The target is a DUF2147 domain-containing protein from Methylobacteriaceae, possibly a single domain of it, with the sequence: MRTLILAAALAASAVATADEFWPDYSSGWQFALSESAGPGRERYGVVDAEPTGRAEWRVRVECGVRSTRDGQVLSRAVGTGSSGRGASPGFGGQWDWEGGQKGGSFVVTQYRRAPERLDLPGEFTAPECPQRGTGALSSGD

The starting binder is a nanobody of 114 residues: DVQLQESGGGLVQAGGSLRLSCAASGSVLSILFLGWWRQAPGKEREFVARITPSGFTRLADSVKGRFTISIDSAENTLALQMNRLKPEDTAVYYCFALRRGFYWGQGTQVTVSS

Predicted complex (target, then binder):
Amino acid sequence: MRTLILAAALAASAVATADEFWPDYSSGWQFALSESAGPGRERYGVVDAEPTGRAEWRVRVECGVRSTRDGQVLSRAVGTGSSGRGASPGFGGQWDWEGGQKGGSFVVTQYRRAPERLDLPGEFTAPECPQRGTGALSSGD
Amino acid sequence: DVQLQESGGGLVQAGGSLRLSCAASGSVLSILFLGWWRQAPGKEREFVARITPSGFTRLADSVKGRFTISIDSAENTLALQMNRLKPEDTAVYYCFALRRGFYWGQGTQVTVSS
Repeated sequence: MRTLILAAALAASAVATADEFWPDYSSGWQFALSESAGPGRERYGVVDAEPTGRAEWRVRVECGVRSTRDGQVLSRAVGTGSSGRGASPGFGGQWDWEGGQKGGSFVVTQYRRAPERLDLPGEFTAPECPQRGTGALSSGD
Repeated sequence: DVQLQESGGGLVQAGGSLRLSCAASGSVLSILFLGWWRQAPGKEREFVARITPSGFTRLADSVKGRFTISIDSAENTLALQMNRLKPEDTAVYYCFALRRGFYWGQGTQVTVSS
């Protein structure tokens, strides 16, 4: 009984205000995540979003491996897709790689509207991208 | 943590050019997103441009065709080349960086006189 009530309260709270739980990034937004890919290398994923409507965005996704010494990109995949409200507290999107090959999806699972959005849990599902970790979100708002 | 310092602001006549630079307290190439925002007196801050380490750029519609954003790896700086400046471009320009966190510089004033 208590667990169900608590879960219902969290679900209701997550949907209670659109402004609090869903981004309203009229100028677009970006999200980035990285993880180690061995000595001197990191695997990175970045999402760059432009608005296409209310709470809808066209996204460019870039994932790859780069040198942490000089930032040289050693491998890269680029795709385009869309983003919107997520299935749970947060938001996400999906993309295909250039050339039309199936890409993946991303999700930022916990966020709230704030000037700084640091250490947000995030993940990508494509092997070219970082798997999971904490990232950062930037926005104009 | 990342510290950012802007330079290159100043007074310029309409139609003129300025080049802003932003230095970071580490390699700019270690930063996943770099960019510029601006804020005019009494207005909300406004996105100007952003860039990824691989060189993908995005600019606000109001500056497309006039501004160019780039990473100068030799100087270890983010640059904003501003051409055909208008009085409407008058603002304090802030560099920002996204790595493990979101960081702002102190700002540099750009004033465009008619």

Residues are numbered sequentially along each chain, not by an antibody scheme. All structures and effects on binding described here come from computational prediction, not from measurement.

The site lies mostly on strands of the target. The nanobody's CDR1 meets a largely nonpolar patch formed by target A32, Y44 and V46, with Q30 beside it, and hydrogen bonds through its backbone to target R66. CDR2 faces charged target residues, including D48, E50, R60 and E62. CDR3 and framework W37 reach the target's C-terminal stretch, A136 to G140. Each variant is built on, and compared with, the baseline, meaning the best design so far.

The first variant combines F to A at position 33 in CDR1 with F to L at position 102 in CDR3. F33 rests against target Q30 and V46, and F102 against target S138. The pair ranks better and becomes the baseline. A33 only grazes target Q30, L102 lightly brushes target L118, A136 and L137, and binder P53 loses its contact with target R66. These thinner contacts do not explain the gain, and neither edit can be credited alone.

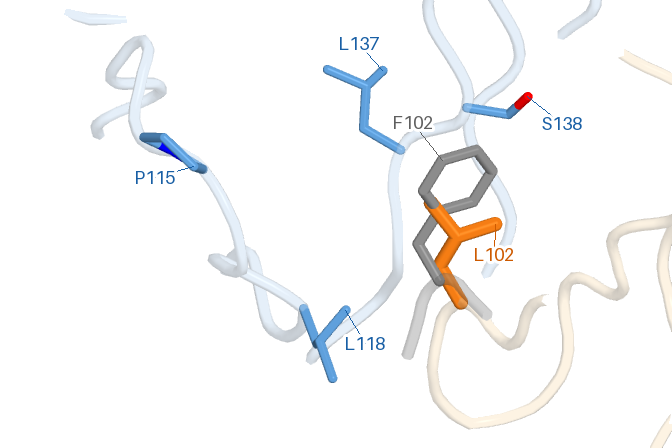
F to L at position 102, near target P115, L118, L137 and S138, with the old side chain in gray, the new one in orange and target residues in blue. Each close-up shows one of several predicted models, with close polar atoms joined by dashes; the description keeps to bonds found in a majority of the models.

The next variant changes F to V at position 56 in CDR2 and L to K at position 102. F56 lies against target D48 and R60, while L102 has only the light contacts just described. This combination scores below the baseline and is set aside. No reliable binding arrangement emerges. Valine may be too short to replace the ring, or lysine may bring an unwelcome charge near nonpolar residues.

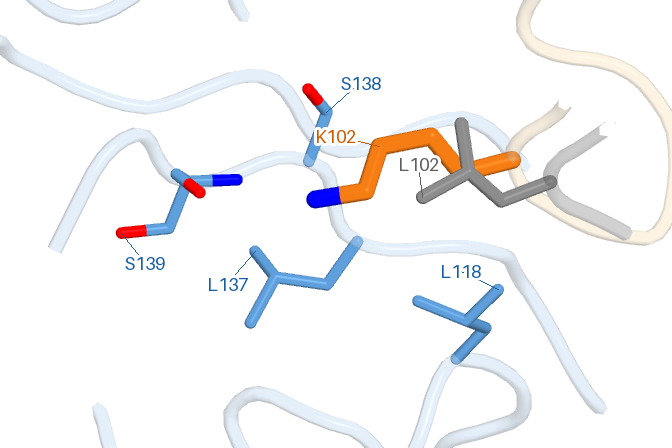
L to K at position 102, with target L118, L137, S138 and S139.

F to V at position 56 is then paired with L to F at position 32 in CDR1, where the leucine touches target A32, Y44 and R66. The variant ranks far lower and is dropped. Again it cannot be placed on the target with confidence. The edit shared by both rejected variants casts suspicion on V56, though it is not tested alone.

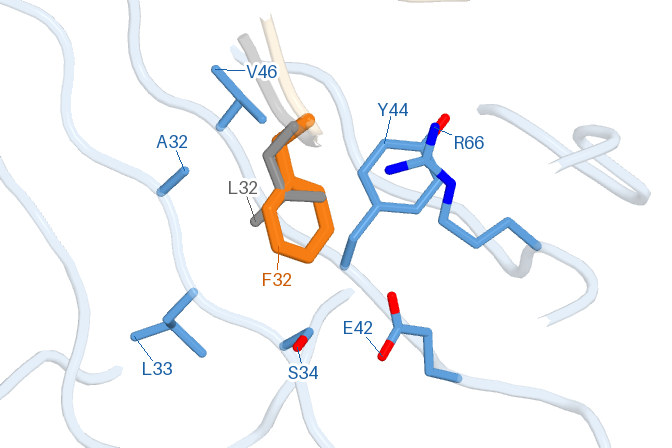
L to F at position 32, among target A32, S34, Y44, V46 and R66.

At position 30 in CDR1, S is changed to L. The serine's contact is a backbone hydrogen bond to target R66. The edit is predicted to be helpful and is carried forward. L30 keeps that bond and adds side-chain contact with target T68 and D70, while binder R50 gains a hydrogen bond to the backbone of target A49. Leucine probably covers loop surface that serine is too small to reach, since even polar residues offer carbon atoms for packing.

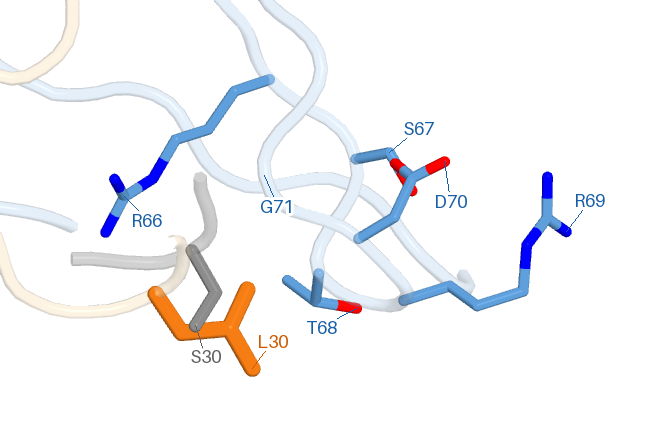
S to L at position 30, beside target residues R66 to G71.

Another variant replaces F with P at position 56, exchanging the ring that lies against target D48 and R60. It ranks worse, so F56 stays. Proline only skims target R60, and the interface shifts. Binder L30, L32 and T52 gain contacts with target R66, V46 and Q30, respectively, but binder L29 loses its backbone bond to target R66 and binder L98 leaves target S138. A broad aromatic face, able to lie along an arginine, seems to suit this spot better than a small side chain.

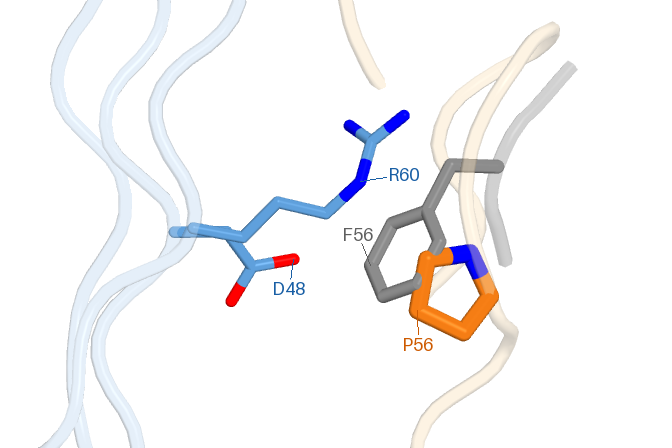
F to P at position 56, with target D48 and R60.

Position 30 is next changed from L to F, replacing the side chain that touches target T68 and D70. The edit is computed to be unfavorable and is not kept. The backbone bond to target R66 and the contact with T68 survive, but the contact with D70 disappears. The rigid, flat ring probably follows this loop less closely than leucine does.

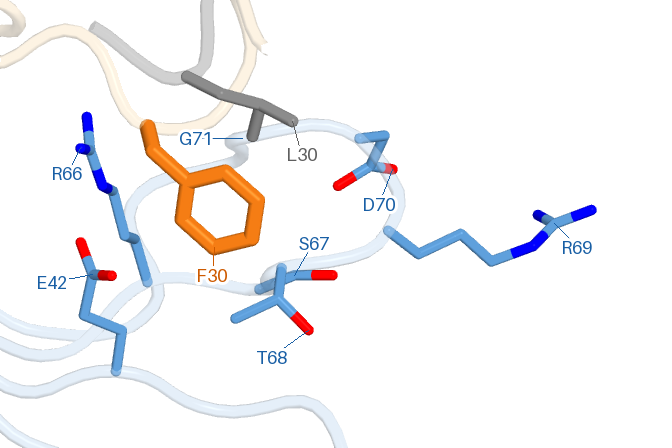
L to F at position 30, with target R66, T68, D70 and their neighbours.

S to H at position 54 in CDR2 is tried together with G to I at position 101 in CDR3. S54 hydrogen bonds to target E62, and G101 sits at the fringe of target D119 and A136. The variant scores far below the baseline and is discarded. It yields no dependable model of the complex. Histidine might disrupt the short polar contact, or isoleucine might crowd a loop that needs glycine's flexibility, but the two effects cannot be separated.

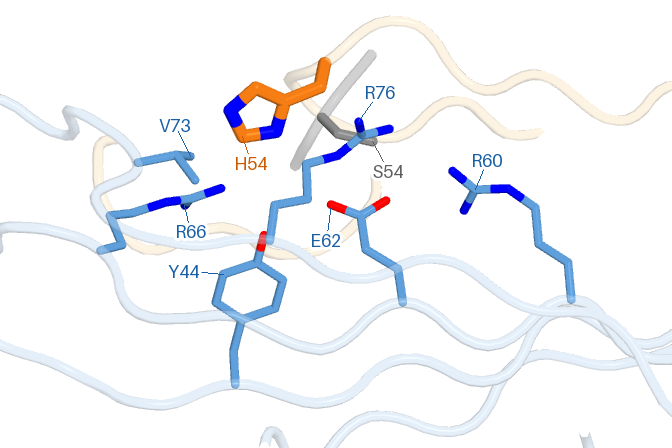
S to H at position 54, near target Y44, R60, E62, R66 and R76.

The following edit is L to E at position 30, again in place of the leucine against target T68 and D70. It ranks lower, and leucine remains. E30 keeps only the backbone bond to target R66. Elsewhere, binder A33 settles against target Q30 and binder T52 hydrogen bonds to target E62, without making up the difference. Lost packing is a likely cause, perhaps compounded by a negative charge near target D70.

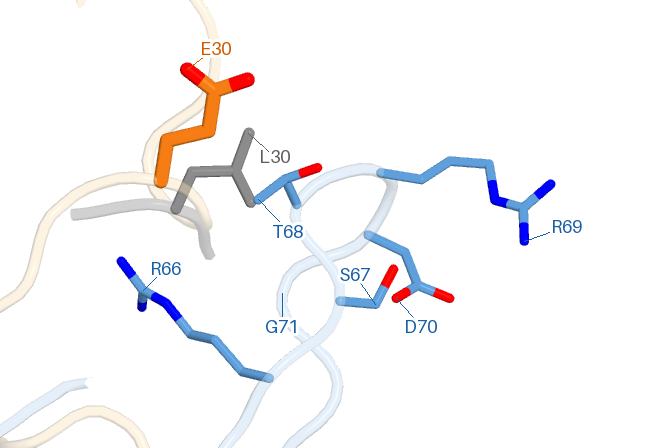
L to E at position 30, alongside target residues R66 to G71.

In CDR3, L is changed to D at position 98. This leucine is nestled among target Q30, A32, A136, L137 and S138. The edit is predicted to be very harmful and is rejected. The variant has no well-defined placement on the target. Aspartate would probably have to shed water in a mostly nonpolar recess with no positive partner, while filling less of it.

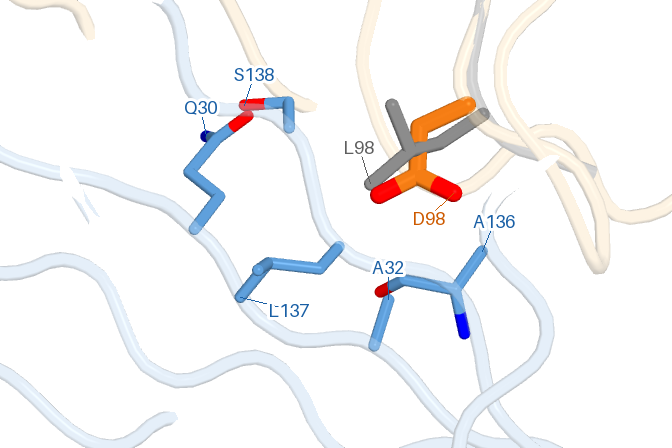
L to D at position 98, with the variant laid onto the earlier design's pose among target Q30, A32, A136, L137 and S138.

Another pair changes L to V at position 30 and S to L at position 54. The old residues provide, respectively, the contacts with target R66, T68 and D70 and the hydrogen bond to target E62. Together the edits rank far worse, and neither is retained. The model of the complex is too uncertain to show new contacts. Valine has less reach than leucine, and leucine cannot replace serine's hydroxyl. Both variants that enlarge S54 fare badly, but each carries a second edit.

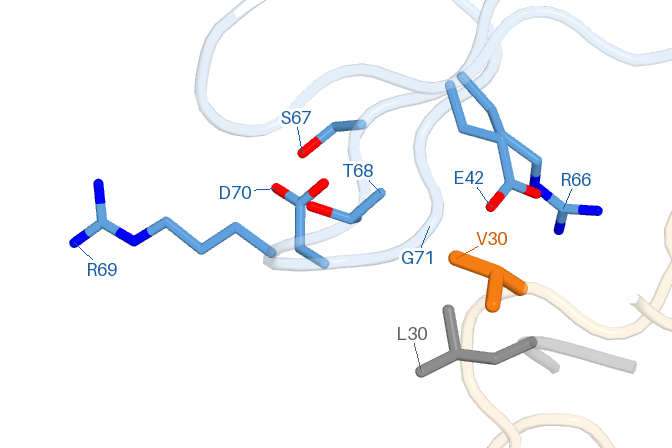
L to V at position 30, with target R66, T68, D70 and nearby residues.

At position 58 in CDR2, R is changed to Y. The arginine forms salt bridges with target D48 and E50 and also lies against E50. The variant ranks much lower, so R58 is kept. No credible bound arrangement is found. Tyrosine offers bulk and a hydroxyl but no positive charge, which suggests that pairing with these acids is an important anchor.

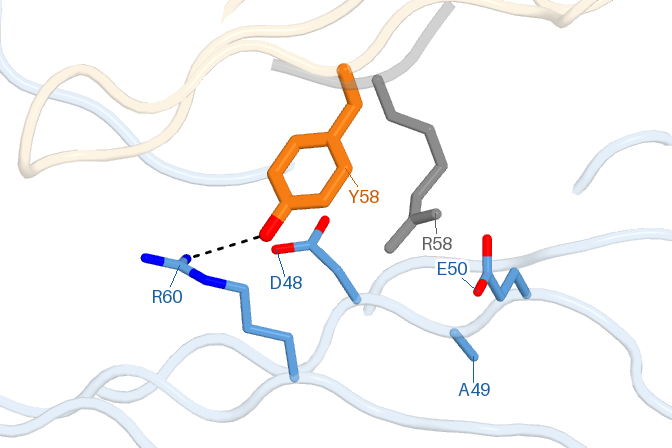
R to Y at position 58, with target D48, A49, E50 and R60.

L to F at position 32 is now made alone, on the baseline that carries L30. Here the leucine touches target A32 and Y44. The edit is computed to be favorable and joins the baseline. F32 keeps both contacts and extends to target S34, V46 and R66, so the larger ring appears to fill the patch more fully. This points further to V56 as the trouble in the earlier pairing, although position 30 also differs between the two variants.

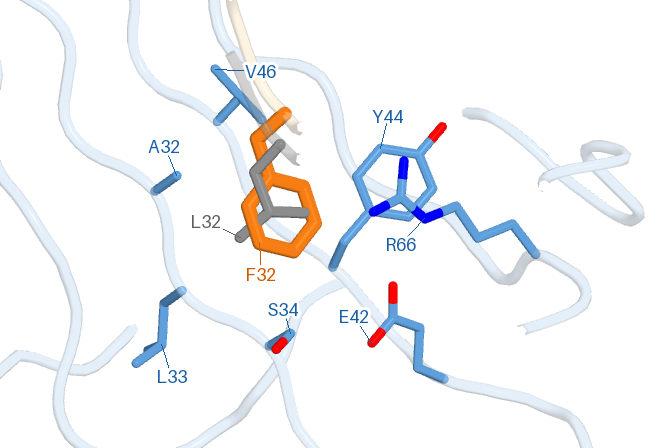
L to F at position 32, with target A32, S34, Y44, V46 and R66.

Nearby in CDR1, L is changed to S at position 29, whose backbone hydrogen bonds to target R66. This variant scores below the baseline and is left behind. S29 touches target D70, but the bond to R66 is gone, and binder L98 loses contact with target L137. Because serine has the same backbone groups, leucine may act indirectly by holding the loop in shape.

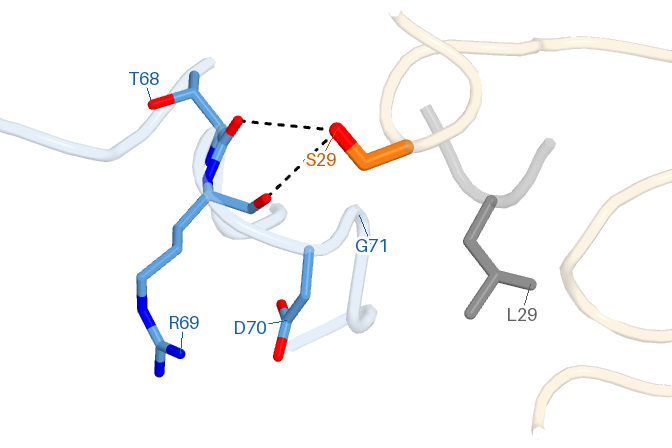
L to S at position 29, near target T68, R69, D70 and G71.

A to F at position 33 restores the starting residue where alanine only grazes target Q30. The variant ranks higher and becomes the baseline. F33 lies against target Q30, V46 and D48, plausibly covering surface that alanine leaves open. The first variant's gain may therefore have come from L102, though the surrounding CDR1 residues have changed since then.

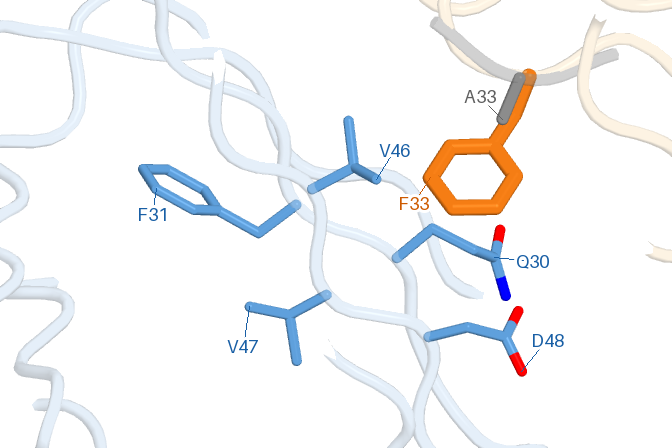
A to F at position 33, with target Q30, F31, V46, V47 and D48.

In CDR2, P is changed to L at position 53, where the proline has no consistent contact with the target. The edit is computed to be strongly unfavorable and is not adopted. L53 makes no lasting contact either, but CDR1 shifts. Binder L29 trades its backbone bond to target R66 for contact with D70, and binder L30 moves from target D70 and G71 onto R66. Proline's rigidity may shape CDR2 and thereby position the neighbouring loop.

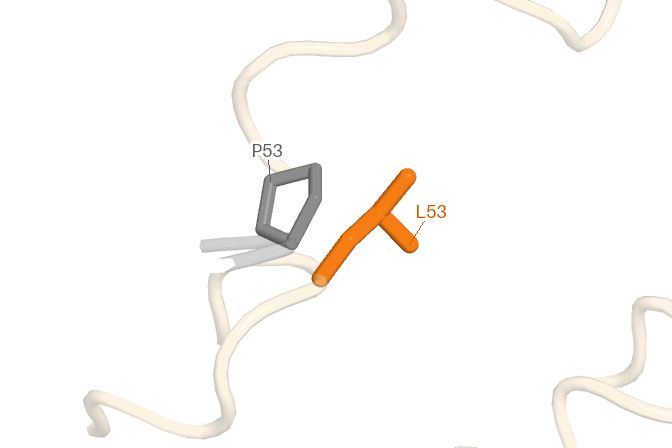
P to L at position 53, with no target residue close enough to be drawn.

The best design overall carries S to L at position 30, L to F at position 32 and F to L at position 102, with F33 back in place. It ranks far better than the start, and its predicted interface is moderately confident.

Its sequence is: DVQLQESGGGLVQAGGSLRLSCAASGSVLLIFFLGWWRQAPGKEREFVARITPSGFTRLADSVKGRFTISIDSAENTLALQMNRLKPEDTAVYYCFALRRGLYWGQGTQVTVSS

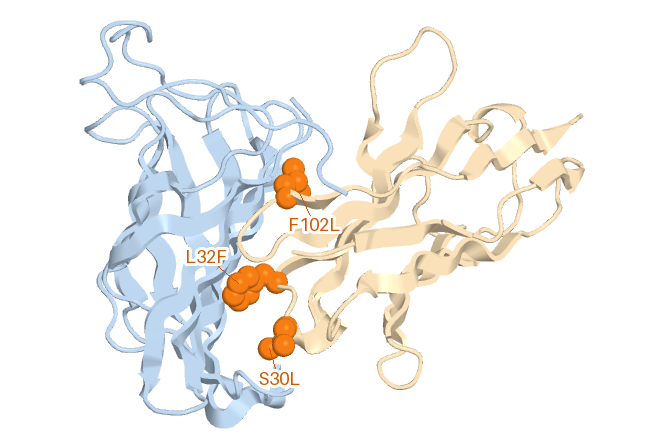
The final complex, with the target in pale blue, the binder in pale orange and the side chains that differ from the start as orange spheres.

Against this target, the predictions favor a hydrophobic CDR1 fitted to the surface. Phenylalanines at binder positions 32 and 33 cover the patch around target Q30, A32, Y44 and V46. Leucine at 30 suits the loop around target T68 and D70 better than serine, phenylalanine or glutamate, and the backbones of binder L29 and L30 bond to target R66. In CDR2, the predictions favor arginine at 58 for target D48 and E50, an aromatic ring at 56 against target R60 and, less certainly, a small hydrogen-bonding residue at 54 for target E62. In CDR3 they favor a nonpolar side chain at 98 and, tentatively, leucine at 102. Binder R50 and W37 contact target D48 and S139 to G140, respectively, but are never varied. The changes to avoid are acidic residues at 30 or 98, loss of the charge at 58 or the ring at 56, and replacement of L29 or P53, which appear to support the loops that make the contacts.